A tryptophan lying between two closely spaced cysteines marks this site on the target, a glutaredoxin family protein. The binder is an antibody Fv, made of VH and VL chains. Nothing here has been assayed: the structures and all effects on binding are a model's predictions.

Target sequence: MFSLSTCMWCKKCKRFLDERNMKYRYIDLDKIDPKDKKKIIEYLKSTYESRISYPFLVCEKGFVVGFNPDKYKKLLES

Starting design: VH: QVQLVQSGAEVRKPGASTKVSCKASGYTSRYDLFHWVRQAPGQGLEWMGIIWPDDGDTTYAQKLQGRVTMTRDTSTSTVYMELSSLRSEDTAVYYCARESEKSVEYLGAMEYWGQGTLVTVSS VL: QSVLTQPSSVSGTPGQRVTISCSGSSSNDDGYEVNWYQQLPGTAPKLLIYGNDERPSGVPDRFSGSKSGTSASLAISGLQSEDEADYYCAALDEITYGAVFGGGTKLTVL

Predicted starting complex, target first:
Amino acid sequence: MFSLSTCMWCKKCKRFLDERNMKYRYIDLDKIDPKDKKKIIEYLKSTYESRISYPFLVCEKGFVVGFNPDKYKKLLES
Amino acid sequence: QVQLVQSGAEVRKPGASTKVSCKASGYTSRYDLFHWVRQAPGQGLEWMGIIWPDDGDTTYAQKLQGRVTMTRDTSTSTVYMELSSLRSEDTAVYYCARESEKSVEYLGAMEYWGQGTLVTVSS
Amino acid sequence: QSVLTQPSSVSGTPGQRVTISCSGSSSNDDGYEVNWYQQLPGTAPKLLIYGNDERPSGVPDRFSGSKSGTSASLAISGLQSEDEADYYCAALDEITYGAVFGGGTKLTVL
Repeated sequence: MFSLSTCMWCKKCKRFLDERNMKYRYIDLDKIDPKDKKKIIEYLKSTYESRISYPFLVCEKGFVVGFNPDKYKKLLES
Repeated sequence: QVQLVQSGAEVRKPGASTKVSCKASGYTSRYDLFHWVRQAPGQGLEWMGIIWPDDGDTTYAQKLQGRVTMTRDTSTSTVYMELSSLRSEDTAVYYCARESEKSVEYLGAMEYWGQGTLVTVSS
Repeated sequence: QSVLTQPSSVSGTPGQRVTISCSGSSSNDDGYEVNWYQQLPGTAPKLLIYGNDERPSGVPDRFSGSKSGTSASLAISGLQSEDEADYYCAALDEITYGAVFGGGTKLTVL
């Protein structure tokens, strides 16, 4: 999960995953070197052909931009 | 239909506190986020903070940190904003607002607004 | 903290196209979207545009939004007298991820 440390929408995503006992890792992009943040954003834009917003959830089966529980359920159940 | 109904207008003296309520009805979710926004007479909109009613977590505008408290009562689908140590410049219309369930990929979009509550601070 | 700068006023005549600018204090390559609100006199704000360019249900297509770099714009085509209102841009702050409103623009229809 790509997040910002001050983002309440990111907290909602973490709560959604925790309640389902899902293992996840996260990176707070506001807490890393700006050059690394830029590389990550360029990678996400090119790989998923998507706008960047937070939270940005990624797994083997796909990705979800923003806080969208219905899309999370579809992603985790496929 | 989503509706946000706020408590009535208030008059307060400097140094007092005010507590405004906002009752939500219609479609609701445990993930709903509520904003508070105020507007002084003849002035623009000023964001005050956000509350997640499910666990009561809040983030406040830095300018208001220490004077504002946002709370909720989940049994009545109501959120509250309390502002303490009132000054004349706190005279404003206070709005609650809820985010759109249709714009979930685009955060911070406040689609549903209460009718506003005028709080007048006068000596 | 980011500041969203709007002109204090704009004006137009019925049938014209007008634009209202909204500029941020920083470039945002990670896509912080701008929302727009209309406030008619004596009423609560109404969401007009979200996600830079998306219209909520019930908003006429003569209202459109765009964003390029640090600059966003609201365009109103086919200007009508009932469009006379205050207009606010808003976005999330890069540091706090709370909301920030622009100073507002009064639109006058002459």

Residues are numbered sequentially along each chain, without an antibody numbering scheme. The tryptophan, target W9, sits in a helix with M8, K12 and R15, and initially touches loops from both VH and VL. Each variant is compared with the parent sequence, meaning the best design so far.

## Variant 1

Problem: What does VH R30N + VL T96E, in CDR-H1 and CDR-L3, do to the starting design?

Solution: Predicted affinity falls sharply. VH R30 forms a salt bridge with target E19, though it also lies near the like-charged R15, and VL T96 hydrogen-bonds to target T6 through its backbone. The variant cannot be placed reliably, so contacts do not explain the loss. The parent stays.

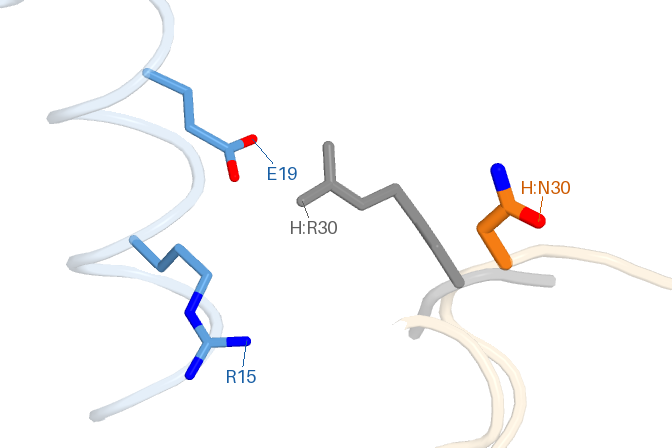
VH R30N beside target R15 and E19, with the old side chain gray, the new one orange and target residues blue. These views use one predicted model apiece and draw its polar contacts as dashes; only those that persist from model to model count as bonds in the text.

## Variant 2

Problem: How does VL E94Q + Y97N, both in CDR-L3, affect binding?

Solution: The modelled interaction gets much stronger. VL E94 has no steady contact, whereas Q94 packs against target C7, W9 and Y54 and hydrogen-bonds to the Y54 backbone. VL Y97 rests on target L4, T6, C7, W9 and Y54; the smaller N97 touches C7, M8 and W9 and hydrogen-bonds to the backbone of T6 and M8.

The pose shifts, and VH D55 and D57 gain salt bridges to target K12. Neutral amides can both donate and accept hydrogen bonds, which plausibly suits this accessible backbone, though neither mutation is tested alone. Both are carried forward in the new parent sequence.

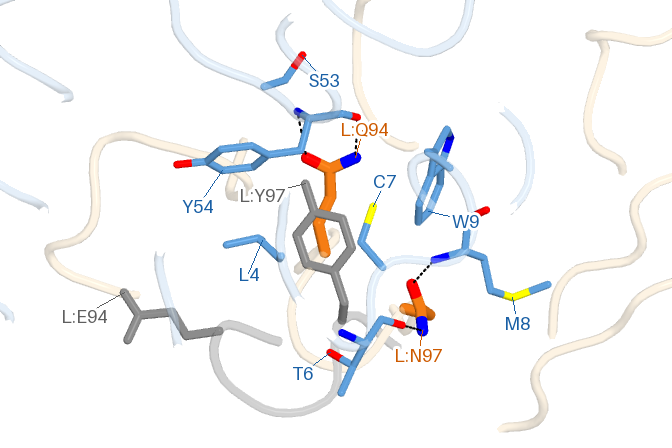
VL Y97N and E94Q with target L4, T6, C7, M8, W9, S53 and Y54.

## Variant 3

Problem: What follows from VH D57G + Y106F, in CDR-H2 and CDR-H3?

Solution: Predicted binding is essentially unchanged. VH G57 gives up the salt bridge to target K12, but VH D54 forms one, perhaps compensating. VH F106 lies against target R51 as the tyrosine does, suggesting that the hydroxyl is dispensable. The parent is kept.

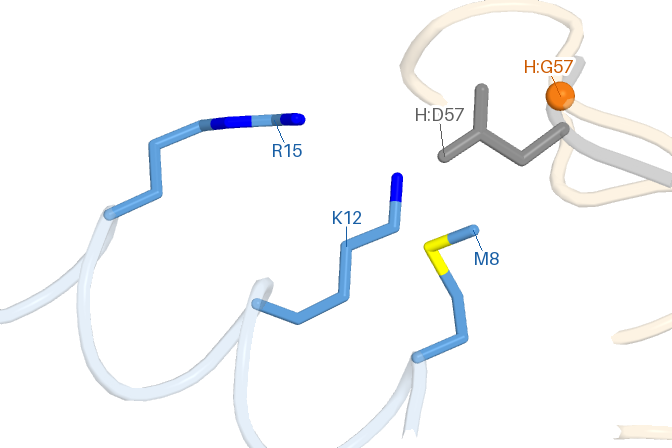
VH D57G near target M8, K12 and R15.

## Variant 4

Problem: How does VH W52F + E105Y, in CDR-H2 and CDR-H3, compare with the parent?

Solution: It is predicted to bind far worse. VH W52 covers target M8, W9, K12 and F67, while F52 here meets only K11 and K12. VH E105 has backbone hydrogen bonds to target R51 and S53 and a salt bridge to K71; Y105 merely leans on R51. The salt bridges from VH D55 and D57 to target K12 also go. The cost cannot be assigned to one mutation, and neither is kept.

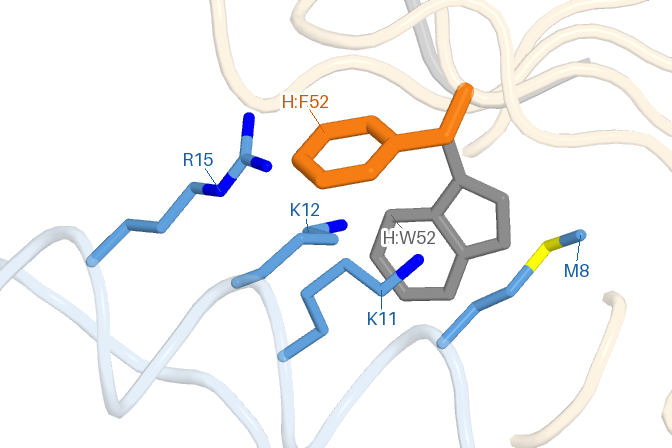
VH W52F with target M8, K11, K12 and R15, the old binder overlaid on the new pose.

## Variant 5

Problem: What is the effect of VH D57R + VL D29G, in CDR-H2 and CDR-L1?

Solution: Predicted binding is greatly reduced, and no dependable pose emerges. In the parent, VH D57 pairs with target K12 and VL D29 with target K45. Since glycine is tolerated at VH 57, the likelier causes are a positive charge facing K12, the loss of the K45 partner, or both. The parent stands.

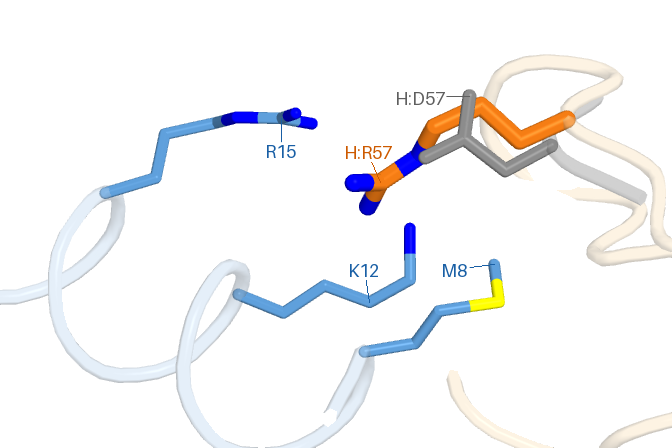
VH D57R overlaid on the parent's pose, near target M8, K12 and R15.

## Variant 6

Problem: How does VL L92F + N97I, both in CDR-L3, fare?

Solution: The modelled interaction gets weaker. VL F92 touches target W9, as the leucine does. VL I97 contacts target T6 and W9, but its hydrocarbon side chain cannot reproduce the asparagine's hydrogen bonds to the T6 and M8 backbone. The backbone bond from VL I95 to target T6 disappears too. Lost polar anchoring is a plausible cause, and the pair is dropped.

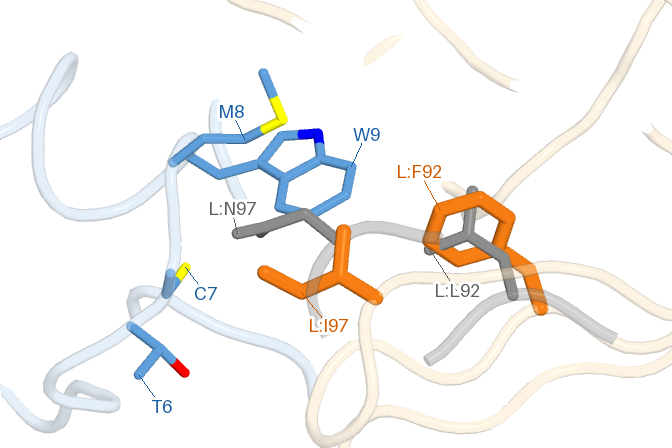
VL N97I and L92F with target T6, C7, M8 and W9.

## Variant 7

Problem: What happens with VL L92S + I95M, again in CDR-L3?

Solution: Predicted affinity holds about level. The small VL S92 loses the leucine's contact with target W9. VL M95 keeps the packing against target L4 and the backbone bond to T6, and also reaches target D30. Either the lost contact matters little or gains elsewhere offset it. The parent remains.

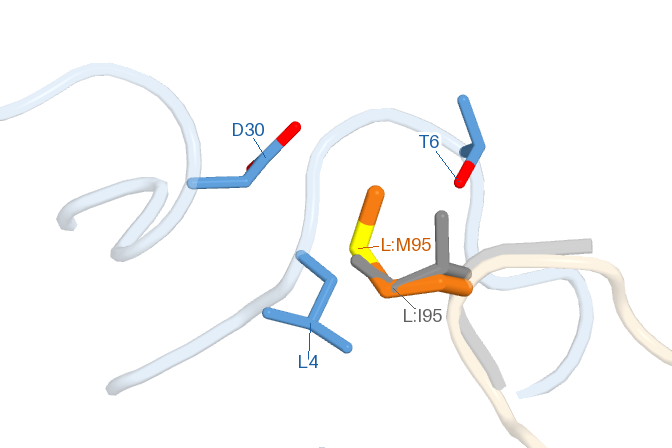
VL I95M beside target L4, T6 and D30.

## Variant 8

Problem: What does VH W52Q + VL N97L, in CDR-H2 and CDR-L3, do?

Solution: The modelled interaction gets much weaker. VH Q52 retains only target K12 from the tryptophan's broad footprint. VL L97 touches only target T6, without the asparagine's hydrogen bonds. Both positions thus lose their hold on target M8 and W9, which probably contributes to the drop. Neither mutation is retained.

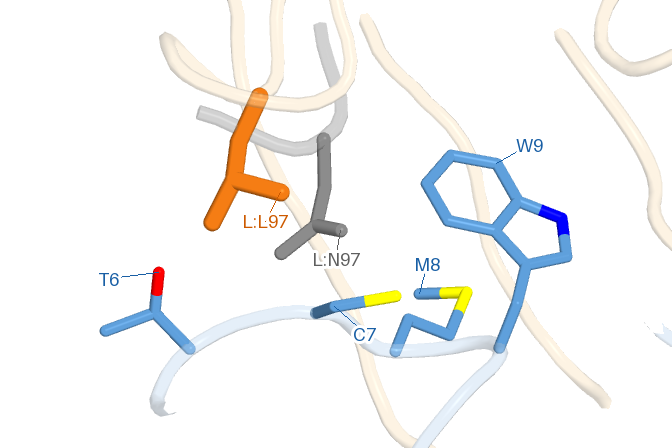
VL N97L with target T6, C7, M8 and W9.

## Variant 9

Problem: How does binding respond to VH Y31R + VL D30L, in CDR-H1 and CDR-L1?

Solution: Predicted affinity falls steeply, leaving the pose uncertain. In the parent, VH Y31 packs against target F67 and P69, a nonpolar patch that likely suits a ring better than a charge. VL D30 pairs with target K37, hydrogen-bonds to Y54 and touches I41 and I52. Leucine can make neither polar interaction. Either change could be responsible, and the parent stays.

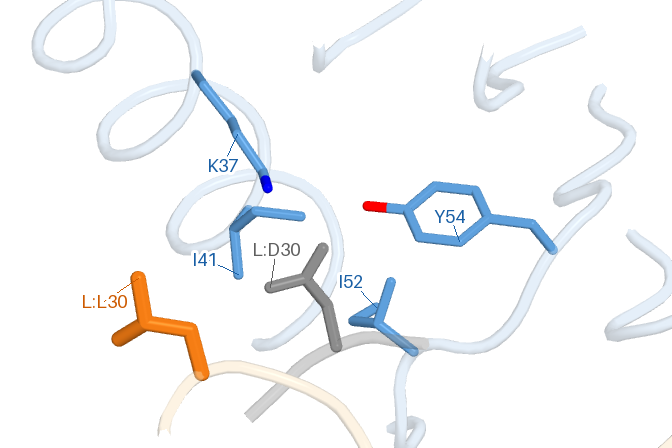
VL D30L overlaid on the parent's pose, with target K37, I41, I52 and Y54.

## Variant 10

Problem: What comes of VH T58N + VL L92I, in CDR-H2 and CDR-L3?

Solution: Predicted binding is about the same. VH T58 has no steady contact, and N58 only grazes target M8. VL I92, an isomer of leucine, preserves the packing against target W9. Little changes at the interface, and the parent is kept.

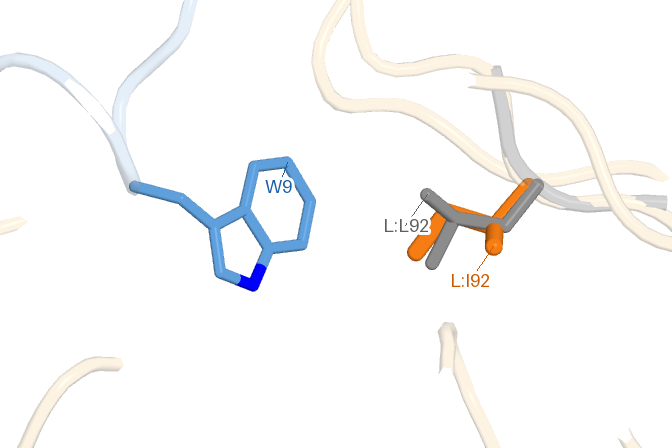
VL L92I next to target W9.

## Variant 11

Problem: What is the outcome of VH L33I + W52F, in CDR-H1 and CDR-H2?

Solution: Predicted binding is improved. VH I33 packs against target W9, as L33 does. VH F52 gives up target F67 but keeps M8, W9 and K12, and VH I50 gains a contact with W9. The pair may let these hydrophobic side chains fit more closely around the target tryptophan.

VH W52F also appears in variant 4, so its effect may depend on its partner, or E105Y may account for that loss. Both mutations here enter the parent sequence.

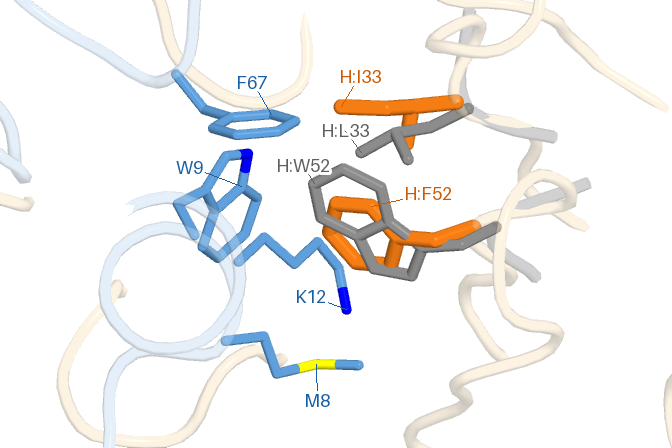
VH W52F and L33I with target M8, W9, K12 and F67.

## Variant 12

Problem: How does VL D29Q + N97L, in CDR-L1 and CDR-L3, compare with the updated parent?

Solution: This variant is predicted to bind much worse, with no trustworthy pose. Glutamine lacks the charge that VL D29 offers target K45, and leucine cannot make the side-chain hydrogen bonds of VL N97 to target T6 and M8. Either loss could matter, so the parent stands.

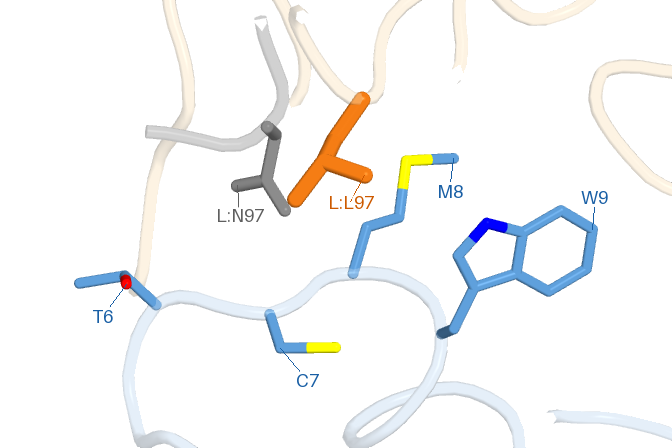
VL N97L beside target T6, C7, M8 and W9.

## Variant 13

Problem: What does VH F52W + VL N97Q, in CDR-H2 and CDR-L3, change?

Solution: Predicted binding is sharply reduced, and the model cannot settle on a pose. Tryptophan at VH 52 fits earlier parents, though it may crowd the site once I33 is present. VL Q97 keeps the amide but adds a carbon, possibly misplacing it against the backbone of target T6 and M8. Both mutations are discarded.

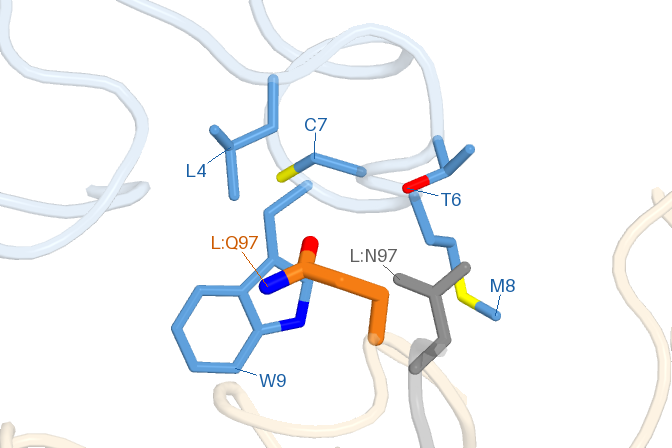
VL N97Q with target L4, T6, C7, M8 and W9.

## Variant 14

Problem: How does VH F52I + Y106F, in CDR-H2 and CDR-H3, fare?

Solution: Predicted affinity falls a long way. VH I52 touches target M8 and K12 but misses W9, and VH D57 loses its salt bridge to K12. VH F106 still rests on target R51. Because Y106F is tolerated in variant 3, losing the ring at VH 52 is the likelier cause. The parent remains.

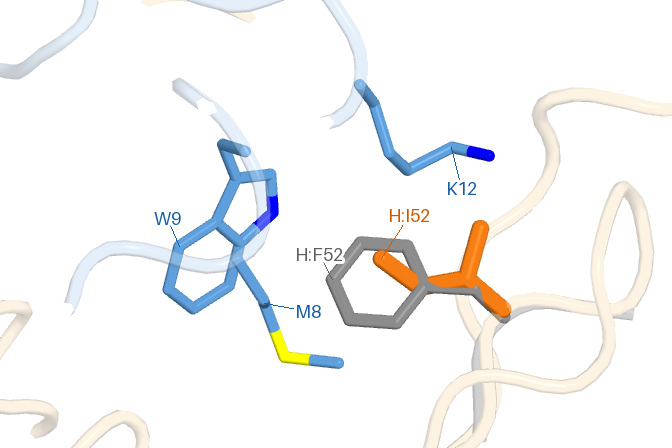
VH F52I with target M8, W9 and K12.

## Variant 15

Problem: What follows from VH Y106D + VL D30N, in CDR-H3 and CDR-L1?

Solution: The modelled interaction gets far weaker, and the binder's placement becomes unreliable. Aspartate at VH 106 could in principle pair with target R51, but it removes the ring that packs there. VL N30 keeps aspartate's shape without the charge that attracts target K37. The two effects cannot be separated, and neither mutation is kept.

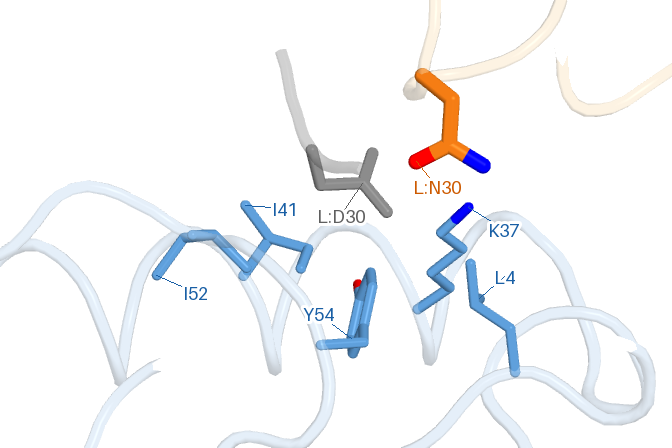
VL D30N overlaid on the parent's pose, with target L4, K37, I41, I52 and Y54.

## Variant 16

Problem: What is the effect of VL D30T + L92Y, in CDR-L1 and CDR-L3?

Solution: The variant is predicted to bind far worse. VL T30 only brushes target Y54, losing the hydrogen bond there, the K37 salt bridge and the packing against I41 and I52. VL Y92 still touches target W9, while VH E105 and L107 lose contact with target S53. The missing aspartate is a plausible cause, although a bulky ring at VL 92 may add to the cost. The parent stays.

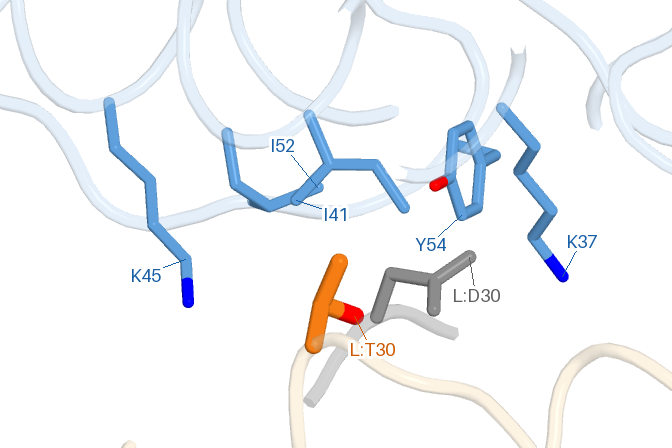
VL D30T with target K37, I41, K45, I52 and Y54.

## The resulting design

The best design is variant 11, which carries VH L33I + W52F and VL E94Q + Y97N. It has a confidently modelled interface and is predicted to bind far better than the starting design.

Final sequence: VH: QVQLVQSGAEVRKPGASTKVSCKASGYTSRYDIFHWVRQAPGQGLEWMGIIFPDDGDTTYAQKLQGRVTMTRDTSTSTVYMELSSLRSEDTAVYYCARESEKSVEYLGAMEYWGQGTLVTVSS VL: QSVLTQPSSVSGTPGQRVTISCSGSSSNDDGYEVNWYQQLPGTAPKLLIYGNDERPSGVPDRFSGSKSGTSASLAISGLQSEDEADYYCAALDQITNGAVFGGGTKLTVL

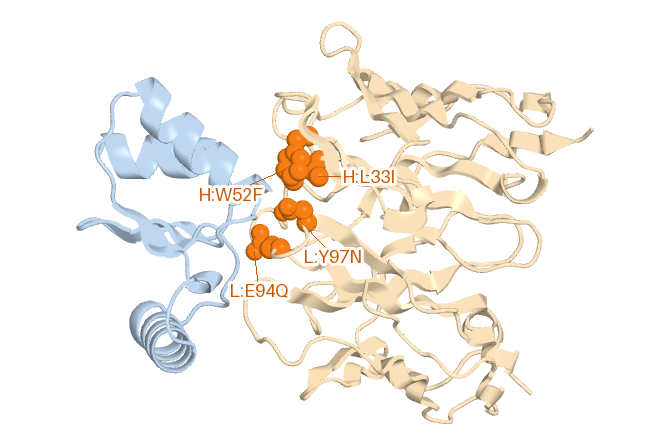
The whole final complex, with the target pale blue, the binder pale orange and side chains that differ from the start as orange spheres.

## What this target wants

Because the mutations come in pairs, preferences at single positions are inferences. The predictions favor a hydrophobic surround for target W9, built from VH I33, I50 and an aromatic ring at VH 52, where phenylalanine paired with I33 does best. Beside it, they favor neutral amides that hydrogen-bond to the target backbone: VL Q94 to Y54, and VL N97 to T6 and M8.

Around this core, they favor acids facing the target's lysines, especially VL D29 at K45 and VL D30 at K37. Target K12 also draws acids from CDR-H2, though VH D57 itself appears dispensable. The favored design keeps rings at VH 31, against target F67 and P69, and VH 106, against target R51, along with VH E105 beside target R51 and S53. VH 58 and VL 95 appear to allow some change, and VL 92 accepts serine or isoleucine.

The predictions argue against replacing VL N97 with a hydrophobic or longer side chain, neutralizing VL D29 or D30, removing the ring at VH 52, or pointing a positive charge at target K12.